# Side-chain changes in an antibody Fv modeled against an ArsD family protein

The target is an arsenic metallochaperone ArsD family protein from Rhodocyclales: MEKSVKKIQVFDSAQPTGSGADAGNLAVFADDLAWVAQQGYVVERFNHGLQPLAFAGNPIVKRELDSAGEAALPLIVLNGELALSGRYPNRDELARWMNGAPVPASECCSGGRCC

The starting binder is an antibody Fv: VH: QVQLQESGPGLVQPSQSLSITCTVSGFSLTSFAFHWVRQSPGKGLEWLGVIYDFDSLQYNAAFISRLSISKDNSKSQVFFKMNSLQTNDTAIYFCVRGGESSSNPEYWGQGTLVTVSA VL: DVLMTQTPLSLPVSLGDQASISCRSSQTLLHRNGNNYLEWYLQKPGQSPKLLIYKASNRASGVPDRFSGSGSGTDFTLKISRVEAADLGVYYCFQRLSNPATFGGGTKLEIK

Predicted complex (target, then binder):
Amino acid sequence: MEKSVKKIQVFDSAQPTGSGADAGNLAVFADDLAWVAQQGYVVERFNHGLQPLAFAGNPIVKRELDSAGEAALPLIVLNGELALSGRYPNRDELARWMNGAPVPASECCSGGRCC
Amino acid sequence: QVQLQESGPGLVQPSQSLSITCTVSGFSLTSFAFHWVRQSPGKGLEWLGVIYDFDSLQYNAAFISRLSISKDNSKSQVFFKMNSLQTNDTAIYFCVRGGESSSNPEYWGQGTLVTVSA
Amino acid sequence: DVLMTQTPLSLPVSLGDQASISCRSSQTLLHRNGNNYLEWYLQKPGQSPKLLIYKASNRASGVPDRFSGSGSGTDFTLKISRVEAADLGVYYCFQRLSNPATFGGGTKLEIK
């Protein structure tokens, strides 16, 4: 299954950082993940406290946790390779990983001088 | 066509627990957010919490001590449990699926009325 | 909690009028990613709310282009260019940048 589809795996800490770690801002990354899923990726998220076997069963995740402990989380594994450790990506980073860095085209150039 | 149907008890006595099952049908499921929202005459619309995927949860802090949200992807069901109900918990409870490209509440169920009365 | 203040509470109109509904938040809804985490919903009598606008200015699927959302930061506006009978009901703004996500108190659009 994993070999036939593009996949992003997110490994969250057992307790995402409280008010200071954007607990209310998890909607921001969740929206970005919904967009990733719309691009055809399989999205999986794991919580260290609830699914420790998923962490231990992934050699990349185990290596990062053995090295840095909880400071390694969140971990982002893209297509079986470590993409990010210790913070969540923004949408521009996700776009670069999936399709390269998109540059928004200027929408000017109708009728006269563009912006 | 995305459809959500809440199934709840209707009447609950004070101090008891509320359990609601939301059954989803439509296109094949991928990673979707599911919100719970209630509506009452006294407080209007209140957001209660969201489950973004299997284990990514946020609860409204006012409810976190007595609220549990979970889901079973194989049955296309989302579960809502709230303990220690009081009469001011009387409301219509909605299960709401997030959008395809954003996790904002988009597809609302019909809602289920829960009355808390002695 | 982020307080969402809608004005007016009631907006009587004639069919065909332009309508404008305001929503103000007690905190900015603009994230450093450039998005405003503000939605607009319409609830018709006896029905569940329906999404009209997400992220301040994007129309949801199937929403007519006579609905438009604008604003940024703390001040947001929903405009209806030509009110139809199907547009009558209660409009709610909603923020989901800060936990808890919160709704406005509603604006009732009704025939005068």

Residues marked HC or LC belong to its heavy or light chain, each numbered sequentially; all others are the target's. Structures and binding effects are computational estimates, untested by experiment.

The site comprises a helical face from Leu26 to Gln38, the preceding loop, and strand residues including Val43 to Arg45. Initially, Asp31 accepts hydrogen bonds from HC Ser102 and HC Ser103 and forms salt bridges with LC Lys55 and LC Arg96. HC Tyr52 rests against Ala30, while LC His31 and LC Tyr37 cover Val28.

1. Changing HC Ser56 to Val, in CDR-H2, leaves predicted binding essentially unchanged. Valine lies against Arg45 as serine does, although the pose shifts. Replacing the hydroxyl with a nonpolar branch brings no evident benefit here, and the starting design remains the current lead.

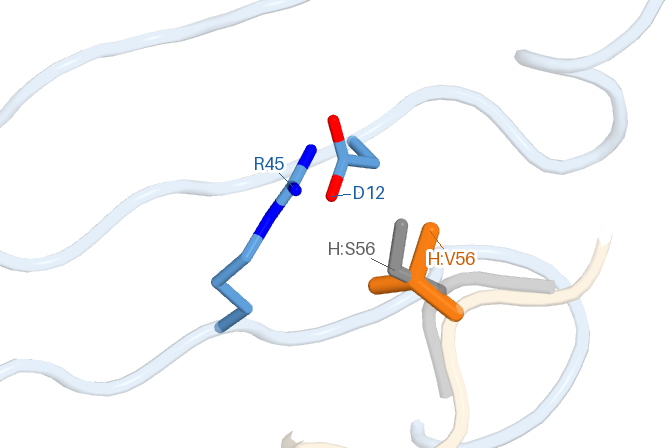
HC Ser56 to Val beside Asp12 and Arg45, with the old side chain gray, the new one orange and target residues blue. In every panel, a dashed line is a polar contact in that particular model; the text follows the consensus of the predictions, so the two can differ.

2. With HC Gln58 to Asp, also in CDR-H2, predicted affinity stays about level. The shorter, charged side chain still contacts Leu26, suggesting some tolerance at this position. The change is not kept.

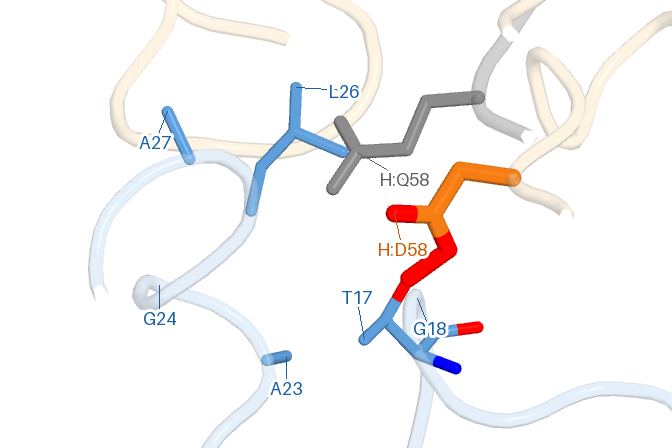
HC Gln58 to Asp near Gly24, Leu26 and Ala27.

3. Combining HC Ser103 to Tyr with LC Asn99 to Asp reduces predicted binding, and the pair is dropped. In the current lead, this CDR-H3 serine sits against Ala30 and hydrogen-bonds to Asp31, while the CDR-L3 asparagine grazes Gly24. The mutant cannot be placed reliably. Tyrosine may crowd the helix, but its effect is inseparable from that of the added charge.

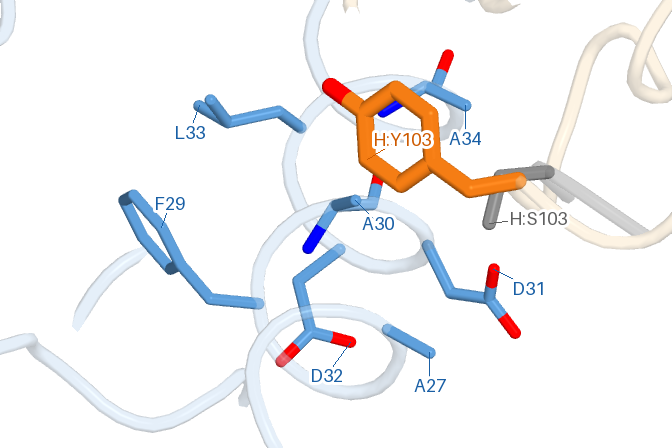
HC Ser103 to Tyr, overlaid on the earlier design's pose, near Ala30, Asp31 and Ala34.

4. HC Ser101 to Gly, in CDR-H3, improves predicted binding and gives a new lead. Both residues only brush Asp31, Ala34, Trp35 and Gln38, so the contacts do not explain the gain. Glycine's greater backbone freedom may help the loop settle against the helix.

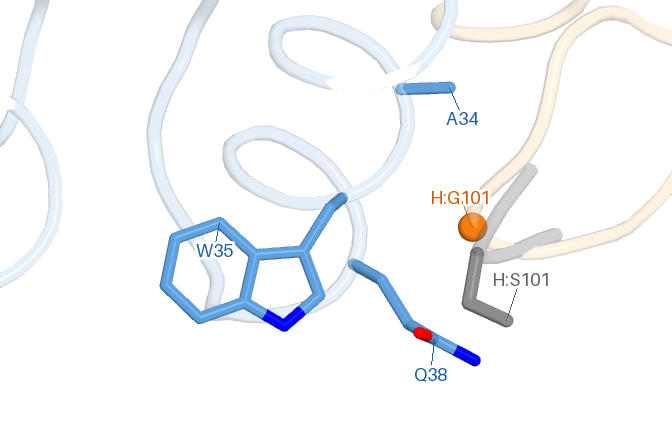
HC Ser101 to Gly beside Ala34, Trp35 and Gln38.

5. Computed binding goes down when LC Tyr37, in CDR-L1, changes to Trp. The larger ring keeps tyrosine's contacts with Ala27 and Val28 and also reaches Asp31. Across the interface, however, HC Phe54 loses Val43 and HC Leu57 loses Leu50. Extra bulk on one side may loosen the fit on the other, and tyrosine is retained.

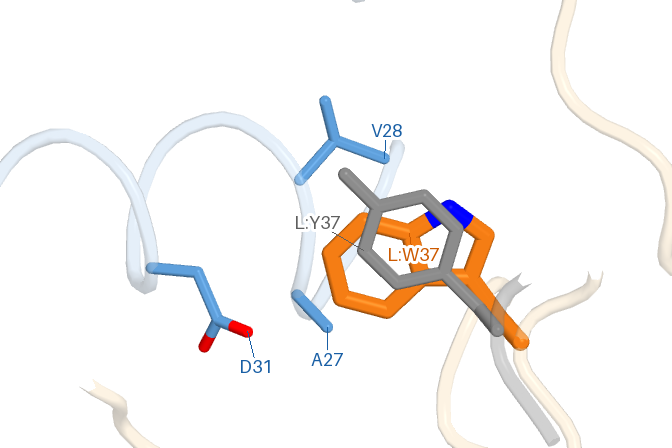
LC Tyr37 to Trp with Ala27, Val28 and Asp31.

6. Predicted affinity is much lower for the mutant pairing HC Leu57 to Asn with LC Leu97 to Thr. In the current lead, HC Leu57 of CDR-H2 contacts Leu50, while LC Leu97 of CDR-L3 lies against Asn25 and makes a backbone-to-backbone hydrogen bond with Leu26. No dependable arrangement emerges for the mutant. Both changes sacrifice nonpolar surface, so either could be responsible, and neither is kept.

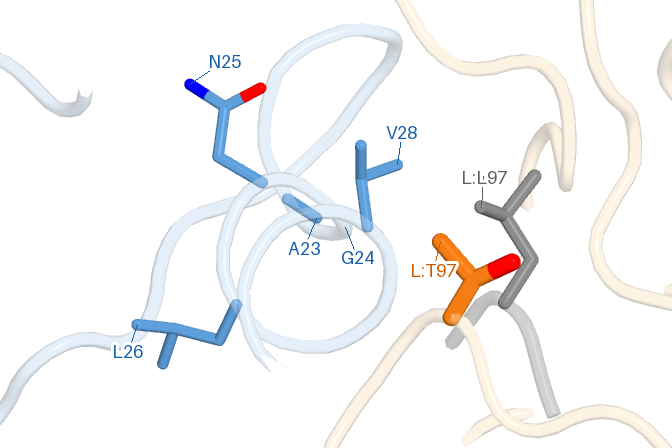
LC Leu97 to Thr near Gly24, Asn25 and Leu26.

7. LC Ala101 to Trp, in CDR-L3, is predicted to destabilize the complex greatly. Alanine only just reaches Leu26, and with tryptophan the binding orientation becomes uncertain. There is probably too little room for an indole ring, and alanine stays.

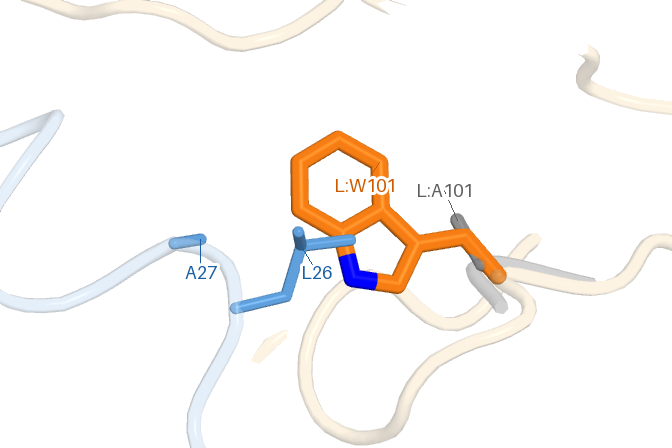
LC Ala101 to Trp, overlaid on the earlier design's pose, beside Leu26 and Ala27.

8. Changing HC Gly101 to Asn lowers predicted affinity. Asparagine gains a hydrogen bond to Gln38, which glycine merely skims, but the pose moves. HC Ser103 loses its packing against Ala30, and HC Asp55 loses a backbone hydrogen bond to Gln51. The new bond, even with LC Lys55 no longer near the like-charged Arg91, apparently fails to compensate. Glycine is retained, having outperformed both serine and asparagine.

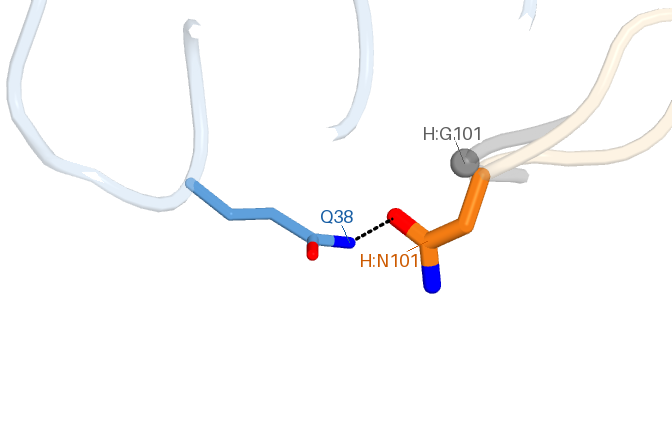
HC Gly101 to Asn beside Gln38, with the old binder overlaid on the new pose.

9. HC Ser103 to Thr is predicted to stabilize the complex, and this mutant becomes the current lead. Threonine preserves the packing against Ala30 and the backbone and side-chain hydrogen bonds to Asp31. Its added methyl group may fill the space better or steady the hydroxyl. The gain comes despite lost contacts from HC Asp55 to Gln51 and from HC Leu57 to Leu50.

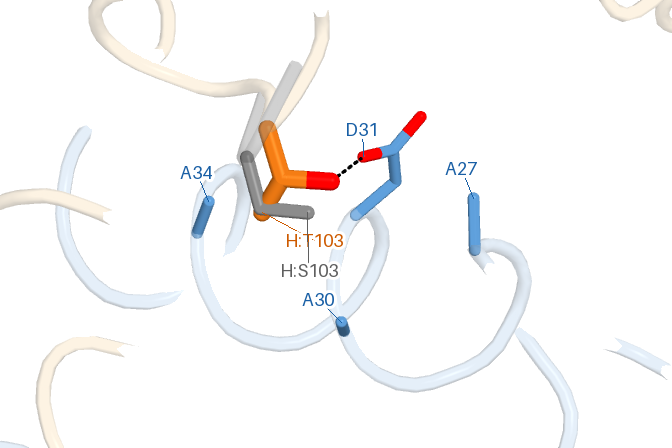
HC Ser103 to Thr among Ala27, Ala30, Asp31 and Ala34.

10. For HC Thr103 to Pro, computed binding goes down sharply, and the model finds no convincing placement. Proline has neither a hydroxyl nor a backbone NH to donate to Asp31, and its ring constrains the loop. These differences plausibly explain the loss, and threonine stays.

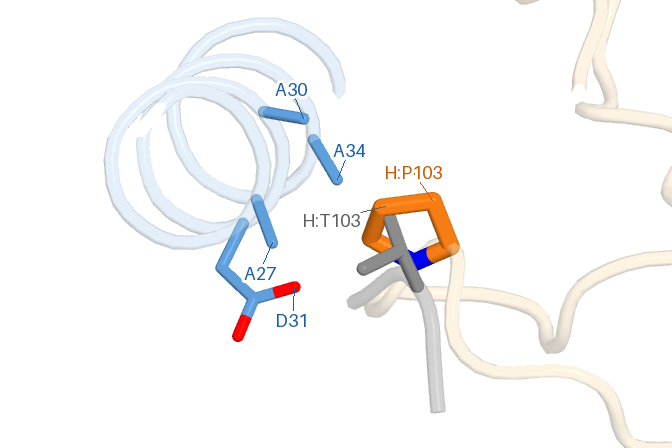
HC Thr103 to Pro near Ala30 and Asp31.

11. Together, HC Ser56 to Val and HC Leu57 to Ile improve predicted binding greatly, and both enter the current lead. Valine packs against Arg45, which serine by now only grazes. Isoleucine lightly touches Leu26, whereas leucine has no consistent partner. The pose shifts, adding a hydrogen bond from HC Gln58 to the Gly24 backbone and another from the LC Leu97 backbone to Asn25. HC Trp47 loses Leu26, and LC Tyr37 and LC Arg96 lose Ala27.

The adjacent β-branched residues may reshape CDR-H2 and reseat the Fv. Valine alone is neutral in the starting design, but the background has since changed and isoleucine is never tested alone, so the credit belongs to the pair.

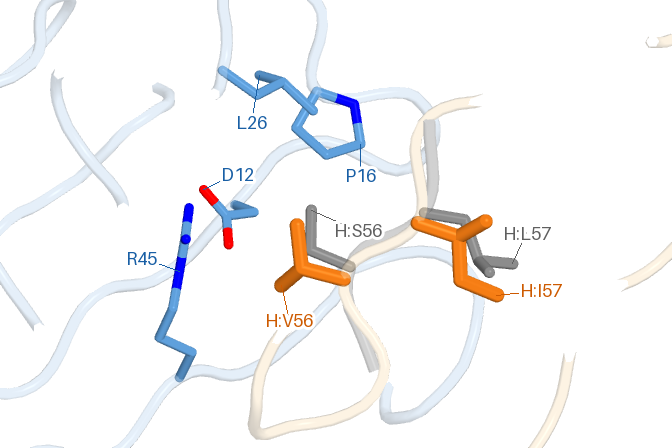
HC Ser56 to Val and HC Leu57 to Ile with Asp12, Pro16, Leu26 and Arg45.

12. Predicted binding is severely reduced by HC Thr103 to Phe, which is discarded. The mutant has no well-defined pose. Phenylalanine removes the hydroxyl that bonds to Asp31 and probably crowds the helix near Ala30, consistent with the earlier tyrosine-containing mutant.

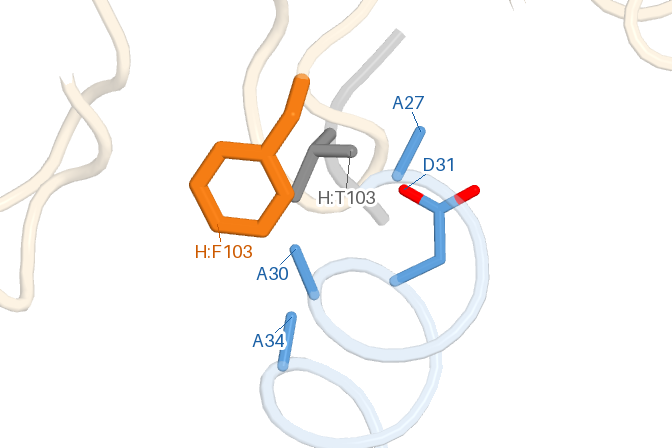
HC Thr103 to Phe near Ala30, Asp31 and Ala34.

13. LC Arg96 to Lys, in CDR-L3, makes predicted affinity far lower. The salt bridge from this position to Asp31 survives, but the pose shifts and LC Lys55 loses its own bridge to that residue. Hydrogen bonds from HC Gln58 to Gly24 and from LC His31 to Asp22 also disappear. Arginine is kept; its longer reach and planar guanidinium group may maintain a geometry that charge alone cannot.

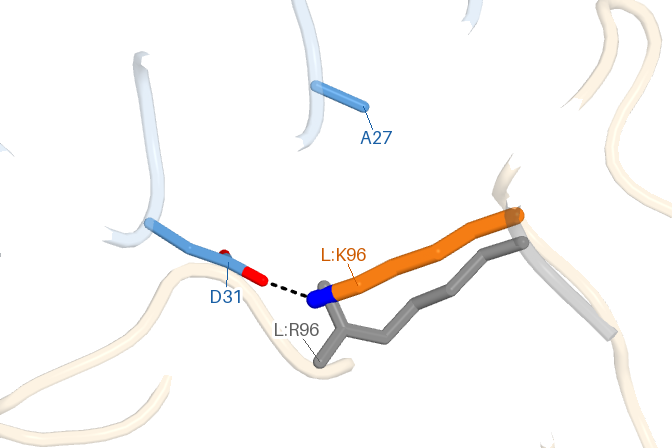
LC Arg96 to Lys beside Ala27 and Asp31.

14. Pairing HC Ser102 to Ala with LC Ser98 to Gln leaves computed binding about the same. In CDR-H3, serine now only skims Asp31 and Ala34, as does alanine. In CDR-L3, neither serine nor glutamine engages the target consistently. Both positions appear peripheral in this pose, and the current lead stands.

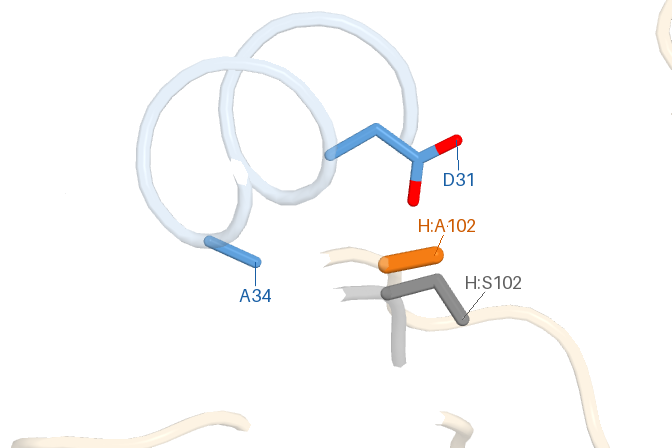
HC Ser102 to Ala beside Asp31 and Ala34.

The best design overall is mutant 11, which carries HC Val56, HC Ile57, HC Gly101 and HC Thr103. Its interface is modeled with confidence, and its predicted binding is greatly improved over the start.

Its sequence is: VH: QVQLQESGPGLVQPSQSLSITCTVSGFSLTSFAFHWVRQSPGKGLEWLGVIYDFDVIQYNAAFISRLSISKDNSKSQVFFKMNSLQTNDTAIYFCVRGGEGSTNPEYWGQGTLVTVSA VL: DVLMTQTPLSLPVSLGDQASISCRSSQTLLHRNGNNYLEWYLQKPGQSPKLLIYKASNRASGVPDRFSGSGSGTDFTLKISRVEAADLGVYYCFQRLSNPATFGGGTKLEIK

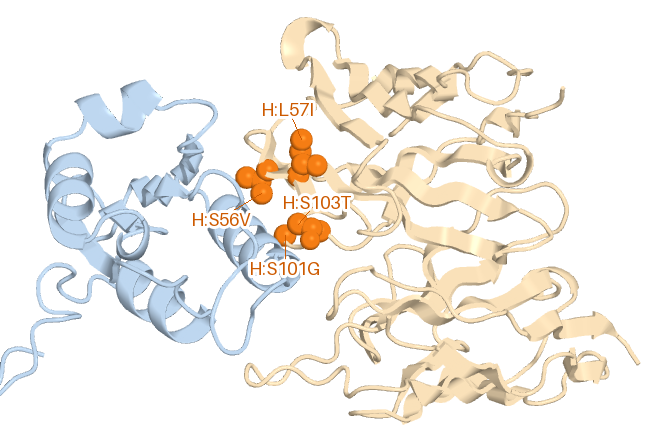
The final complex, with the target pale blue, the binder pale orange and side chains differing from the start as orange spheres.

The predictions favor an interface centered on Asp31, with a small hydrogen-bond donor at HC 103, preferably threonine, and salt bridges from LC Arg96 and LC Lys55. Around this center, HC Tyr52 covers Ala30, and LC His31 and LC Tyr37 cover Val28. On the strand side, HC Phe54 spans Val43 to Arg45, and the favored neighbors are the branched, nonpolar pair HC Val56 and HC Ile57. The target's loop takes polar partners: LC His31 and LC Arg32 at Asp22, HC Gln58 at Gly24, and the LC Leu97 backbone at Asn25.

The models also favor glycine at HC 101. They argue against proline or aromatic rings at HC 103, tryptophan at LC 37 or LC 101, lysine at LC 96, and small polar residues at HC 57 and LC 97 together. Against this target, an added contact is not expected to help if it disturbs those already holding the Fv in place.